A nanobody against a Streptomyces homeobox domain-containing protein

The target is a homeobox domain-containing protein from Streptomyces, and the sequence used may be only one domain of it. The binder is a nanobody, a single antibody domain that binds mainly through three loops, CDR1 to CDR3. Residues are counted straight along each chain as shown, not by an antibody numbering scheme.

Target sequence: MRCDLCGTFSTPGSQIHALVADSSAVYGQDPLLDGRRILTACSPQHLAELQHHYRQRPFVDVELWAGKVALALQRHPGGLSTRQLAQKTGLTVSQVEHAVIWRHENHPAPPPIEPAD

Starting nanobody: QVQLVESGGGLVQAGGSLRLSCAASGSIRGILPVGWYRQAPGKQRELVATIIGVDEIEYADSVKGRFTISRDNAKNTVYLQMNSLKPEDTAVYYCRHLIYEGGQPRDYWGQGTQVTVSS

Predicted complex (target, then binder):
Amino acid sequence: MRCDLCGTFSTPGSQIHALVADSSAVYGQDPLLDGRRILTACSPQHLAELQHHYRQRPFVDVELWAGKVALALQRHPGGLSTRQLAQKTGLTVSQVEHAVIWRHENHPAPPPIEPAD
Amino acid sequence: QVQLVESGGGLVQAGGSLRLSCAASGSIRGILPVGWYRQAPGKQRELVATIIGVDEIEYADSVKGRFTISRDNAKNTVYLQMNSLKPEDTAVYYCRHLIYEGGQPRDYWGQGTQVTVSS
């Protein structure tokens, strides 16, 4: 595995991991991971620096809602009603409505922090 | 492979206290979610408490102020201190670790420990 900050490869068991808030990240298989990104670092110092960089990014609630809506629609190509979307995502109907507007306005997310290749 | 060993369950009178422990075998590095879930007969498994990050802990509303989750990284052990226990806390309590393995997050669950609170 490569360190997300410096790109150094390490042996198994020498990598460390943590979560950081990221409203652009939707995992879909575990609600605890929605709105969070898993970081991989070769050292506690690099992990702390990665956490510092992501913490400077604003957390945008509607961006997360839009990601959840997008994933639900991807899994149901025939479409879903607003009420069905709310049920599948755990969002309120109002949150779904805001998420749909957000998606139509095409708000690209900042890219993940990665080492240069 | 990671194995989770839960302990500390048992029978206790209402108002009493119990401390659950979950020891993980193998090397677990970093701060990934670890927590406690419970399942009463005929109910779905529910979140009790989870450590999500260094400064982020989440509790179910029904246990706030009574239960405290903590972690000893040196021992790879997670604790749940349960105070002011009520009969509605009766359930099987499960330890859950999220472990980043093979480039993906993987769930590991303990086998559960019974907590029974008598009135």

The site joins an apolar patch to a few charges. H17, L19 and I38 lie on target strands, with M1 beside them; L32 and L33 lie on a helix; Y27 and D30 sit in a loop, and R36 is on a strand. In the starting design, CDR1 covered H17 to L19, CDR2 met the target's L32 and R36, and CDR3 reached M1, Y27, L33 and I38. Every structure and outcome below is a model's prediction; none was measured in the laboratory.

1. The first mutant carried R29Y, in CDR1. R29 used its side chain to hydrogen-bond to the backbone of the target's G13 and also lay against S14 and I16. If R29Y were tested, it was predicted to come out behind the working design, so R29 stayed. The model offered no placement of Y29 that could be trusted. A likely reason is that tyrosine lacks arginine's positive charge and its long, flexible reach.

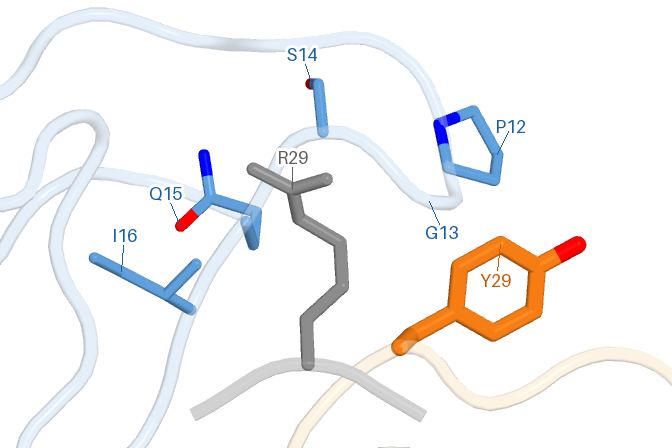
R29Y in close-up, with the old side chain gray, the new one orange and target residues G13, S14 and I16 among those in blue. Only one of the repeated predictions is pictured each time, with dashes for its possible hydrogen bonds; the description keeps to bonds found in a majority of the models.

2. The next mutant was I52V, in CDR2. I52 rested against the target's L32 and R36, an apolar contact beside a charged one. Predicted binding to the target after I52V: reduced, tentatively. I52 was kept. No reliable contacts could be read for V52. Valine is just as apolar but slightly smaller, so it may have filled the space less well.

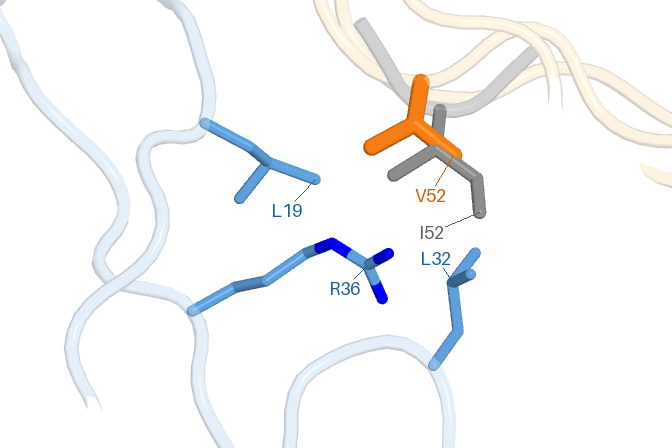
I52V in close-up, with target residues L19, L32 and R36.

3. This mutant joined two replacements, P33W/G103V. P33, in CDR1, packed against the target's L19 and L32; G103, in CDR3, only grazed M1. Following P33W/G103V, the binder was predicted to bind the target far more weakly, and neither replacement was carried forward. Neither new side chain had a dependable position. Both are much bulkier than what they replaced, which may have disturbed the fit, but the pair was not separated, so the loss cannot be assigned.

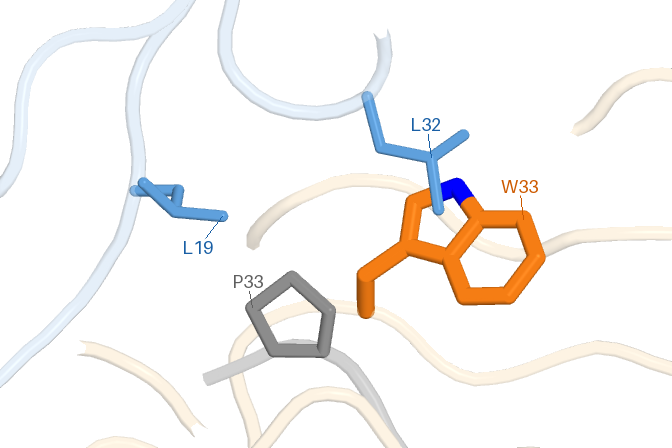
P33W in close-up, with target residues L19 and L32.

4. Position 52 came up again in I52Y. The isoleucine still lay on the target's L32 and R36. Note on I52Y: predicted binding went down, and the working design did not change. Where Y52 would sit remained uncertain. Tyrosine is larger than isoleucine and carries a polar hydroxyl, so it may have suited this small apolar contact poorly.

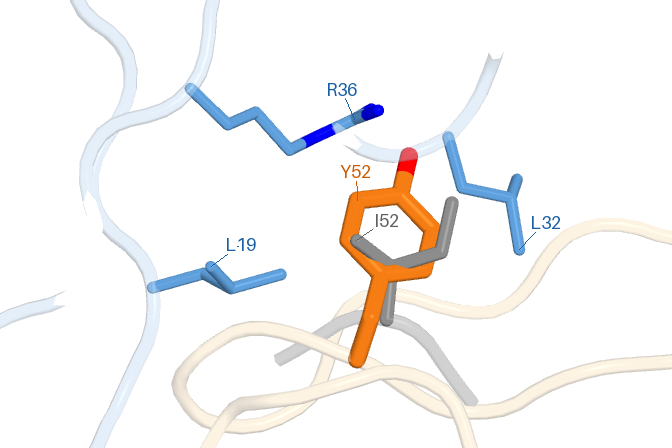
I52Y in close-up, laid onto the earlier design's pose, with target residues L19, L32 and R36.

5. The replacement here was L32H, in CDR1. The binder's L32 packed on H17, A18 and L19 of the target. If L32H were tested, it was predicted to come out far behind the working design, and L32 was retained. The model did not settle on contacts for H32. Histidine is more polar than leucine, a probable handicap on a largely apolar surface.

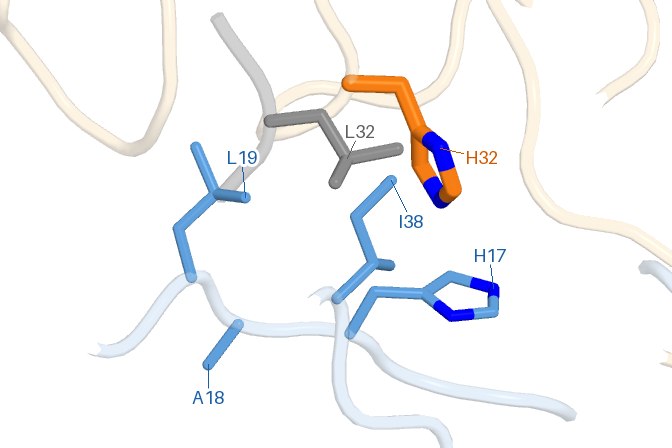
L32H in close-up, with target residues H17, A18, L19 and I38.

6. In CDR3, P105D replaced a proline that lay against the target's Y27, L33 and I38. Predicted binding to the target after P105D: greatly reduced, tentatively. P105 remained in place. D105 had no position firm enough to interpret. Aspartate brings a negative charge to a mostly apolar contact, and that is probably why it fared badly.

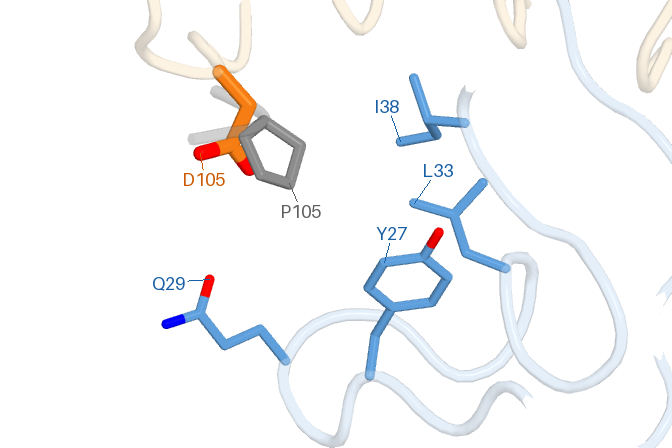
P105D in close-up, with target residues Y27, Q29, L33 and I38.

7. The same proline, with the same neighbors, was then replaced in P105F. Following P105F, the binder was predicted to bind the target more strongly, and F105 entered the working design. F105 kept the contacts with Y27, L33 and I38 and added L19. In exchange, the binder's L32 gave up A18 and L19, leaving it against H17. The large aromatic ring probably covered more of the apolar patch than proline could.

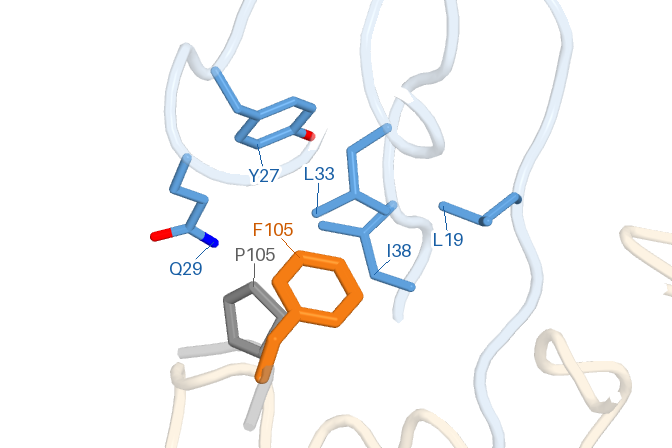
P105F in close-up, with target residues L19, Y27, L33 and I38.

8. Three replacements came together in I52V/Y100S/F105L. I52 touched the target's L32 and R36; Y100, in CDR3, packed on M1, H17 and I38; F105 covered L19, Y27, L33 and I38. Note on I52V/Y100S/F105L: predicted binding went down by a wide margin, and all three were dropped. None of the new residues was placed with confidence. Every replacement was smaller than its predecessor, so lost apolar cover is a fair guess. I52V had already looked worse alone, but the shares of Y100S and F105L stayed unknown.

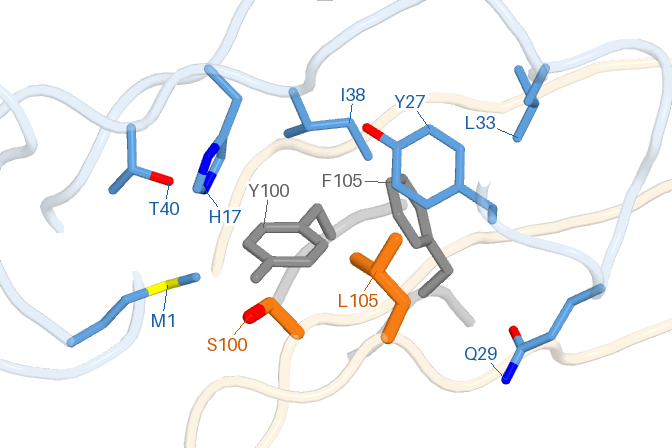
Y100S and F105L in close-up, with target residues M1, H17, Y27, L33 and I38.

9. The replacement I31V fell in CDR1. I31 met the target through its backbone, in a hydrogen bond with the backbone of H17. If I31V were tested, it was predicted to come out level with the working design, which kept I31. V31 made the same backbone hydrogen bond. Since the side chain takes no part in that bond, trading one apolar side chain for a similar one plausibly mattered little.

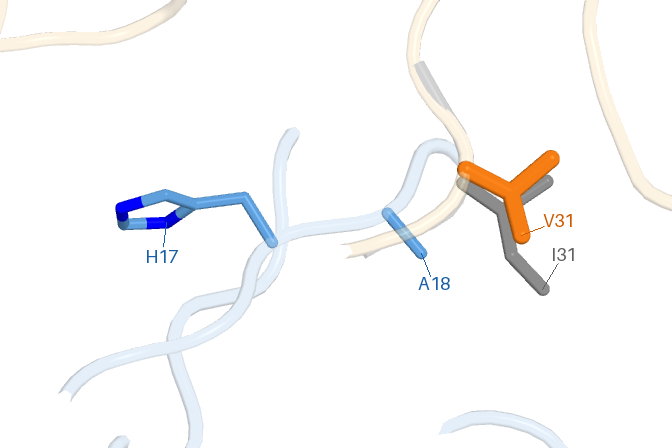
I31V in close-up, with target residues H17 and A18.

10. This mutant, R96Y/G103A, changed two CDR3 positions. R96 formed a salt bridge with the target's D30, while G103 made only a slight contact with M1. Predicted binding to the target after R96Y/G103A: greatly reduced, tentatively. Both original residues were kept. No trustworthy contacts emerged for Y96 or A103. Tyrosine has no positive charge with which to pair with D30, a likely contributor, though the role of G103A was not isolated.

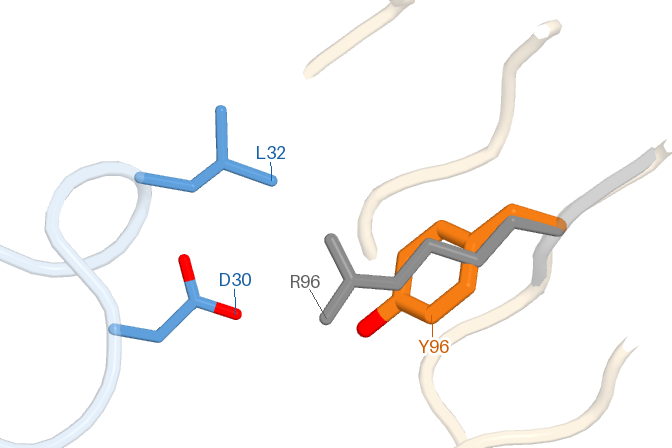
R96Y in close-up, laid onto the earlier design's pose, with target residues D30 and L32.

11. I52E put a charged residue in CDR2 where I52 packed on the target's L32 and R36. Following I52E, the binder was predicted to bind the target far more weakly, so I52 stayed. The position of E52 was unresolved. Glutamate could in principle have paired with R36, but the binder's E56 already did so, and a charge next to the target's L32 was probably costly.

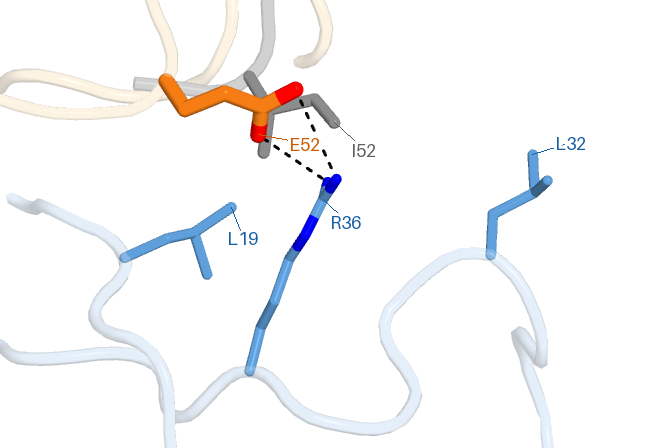
I52E in close-up, with target residues L19, L32 and R36.

12. L32R returned to CDR1, where the binder's L32 now packed on the target's H17 alone. Note on L32R: predicted binding fell sharply, and the leucine was kept. R32 could not be placed reliably. Arginine is long and positively charged, so it was probably a poor substitute for a compact apolar side chain here.

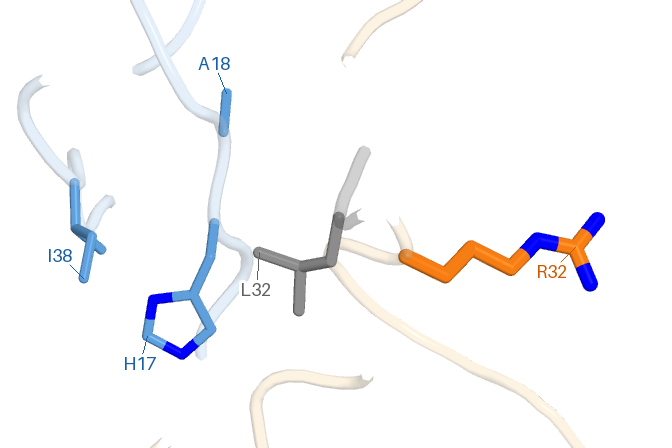
L32R in close-up, with target residues H17, A18 and I38.

13. The mutant G103S/F105I paired two CDR3 replacements. G103 brushed M1, and F105 packed on L19, Y27, L33 and I38. If G103S/F105I were tested, it was predicted to come out far behind the working design, which kept both residues. The model gave no firm account of S103 or I105. Isoleucine is apolar but lacks the aromatic ring, which may have mattered; serine's part could not be told apart.

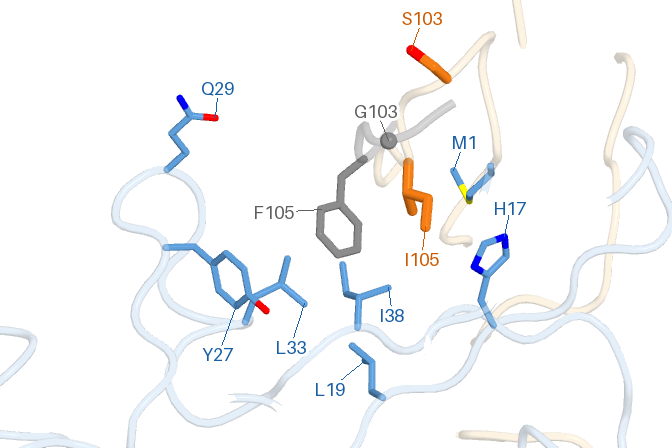
G103S and F105I in close-up, with target residues M1, L19, Y27, L33 and I38.

14. G30S/P33I altered CDR1 twice. G30 lightly touched I16 and H17, and P33 packed on the target's L19 and L32. Predicted binding to the target after G30S/P33I: improved, tentatively. Both replacements joined the working design. The pose shifted: S30 packed on H17, and I33 on the target's L32 and L33. The binder's L32 exchanged H17 for L19 and I38, and its L47 reached the target's L32. R29 lost I16, and I31 lost its backbone bond with H17. More apolar contact is a plausible reason, with credit undivided between the two.

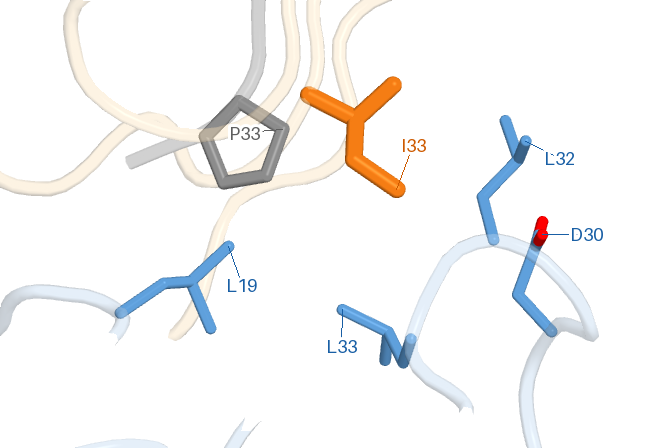
P33I in close-up, with target residues L19, L32 and L33.

15. S30G/I31V/E101R made two replacements in CDR1 and one in CDR3. S30 packed on H17, while I31 and E101 had no steady contact with the target. Following S30G/I31V/E101R, the binder was predicted to bind the target more strongly, and all three were carried forward, returning position 30 to glycine. G30 only skimmed H17, V31 still had no steady contact, and R101 came only lightly near P12. L98 lost its packing on L33. These contacts do not explain the gain, and no single replacement can claim it.

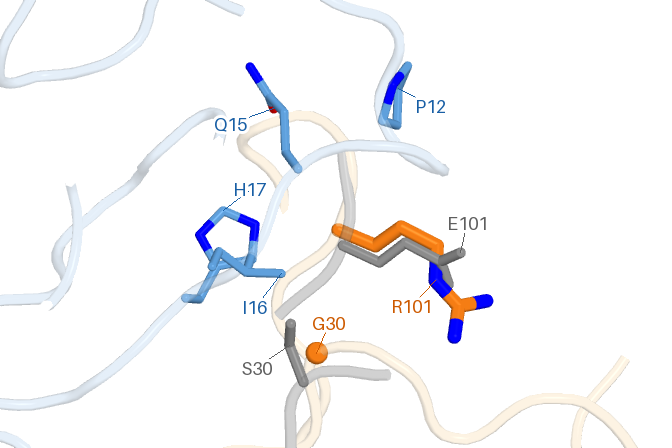
S30G and E101R in close-up, with target residues P12, Q15, I16 and H17.

16. L32W/G102N changed CDR1 and CDR3. The binder's L32 packed on L19 and I38, and G102 lightly touched M1 and P12. Note on L32W/G102N: predicted binding went down by a large step, and the working design stood. W32 packed on H17, A18 and L19 but not I38, while N102 kept the same light touches as G102. The contacts alone do not account for so large a loss; tryptophan's bulk may have contributed.

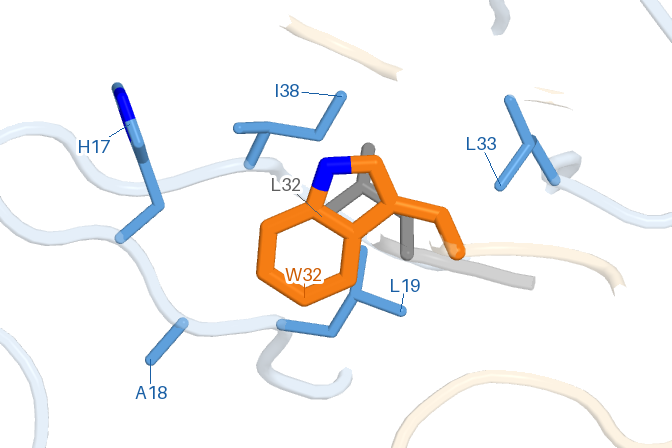
L32W in close-up, with target residues H17, A18, L19 and I38.

The best design overall was therefore the one reached with S30G/I31V/E101R. It differed from the start by I31V, P33I, E101R and P105F, and was predicted to bind far more strongly.

Final nanobody: QVQLVESGGGLVQAGGSLRLSCAASGSIRGVLIVGWYRQAPGKQRELVATIIGVDEIEYADSVKGRFTISRDNAKNTVYLQMNSLKPEDTAVYYCRHLIYRGGQFRDYWGQGTQVTVSS

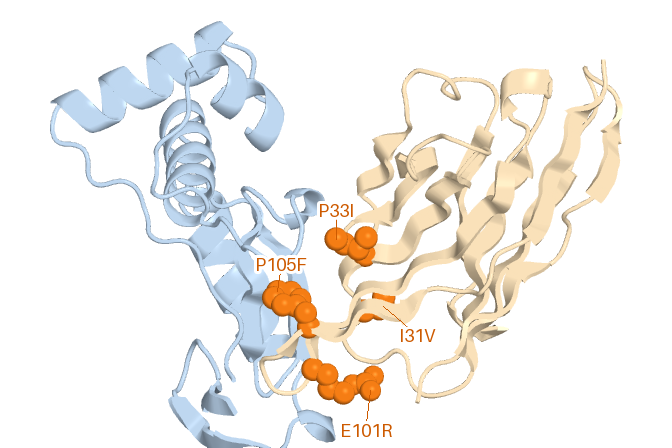
The whole final complex, with the target pale blue, the binder pale orange and the side chains that differ from the start shown as orange spheres.

The predictions favor a binder that covers the target's apolar patch and answers the charges at its edge. Position 105 carried much of that cover: phenylalanine, modelled against Y27, Q29, L33, I38 and P115, was preferred to proline, and aspartate did badly. Leucine and isoleucine there failed only in company, so the case against them is weaker. Position 32 favored leucine; histidine and arginine alone, and tryptophan alongside G102N, all fell far behind. Position 52 favored isoleucine over valine, tyrosine and especially glutamate. At 33, isoleucine looked promising, though it arrived with G30S.

For the charges, an arginine at 96 facing D30 and glutamates at 56 and 58 facing R36 are worth keeping, although the glutamates were never varied. Y100, across M1, H17 and I38, also merits keeping, as does R29 beside G13. G103 is best left as glycine for now: its backbone was modelled bonding to that of A116, and valine, alanine and serine appeared only in losing combinations. What to avoid is polar or charged side chains against the apolar patch, and several CDR3 changes at once, which leave the cause of a loss unclear.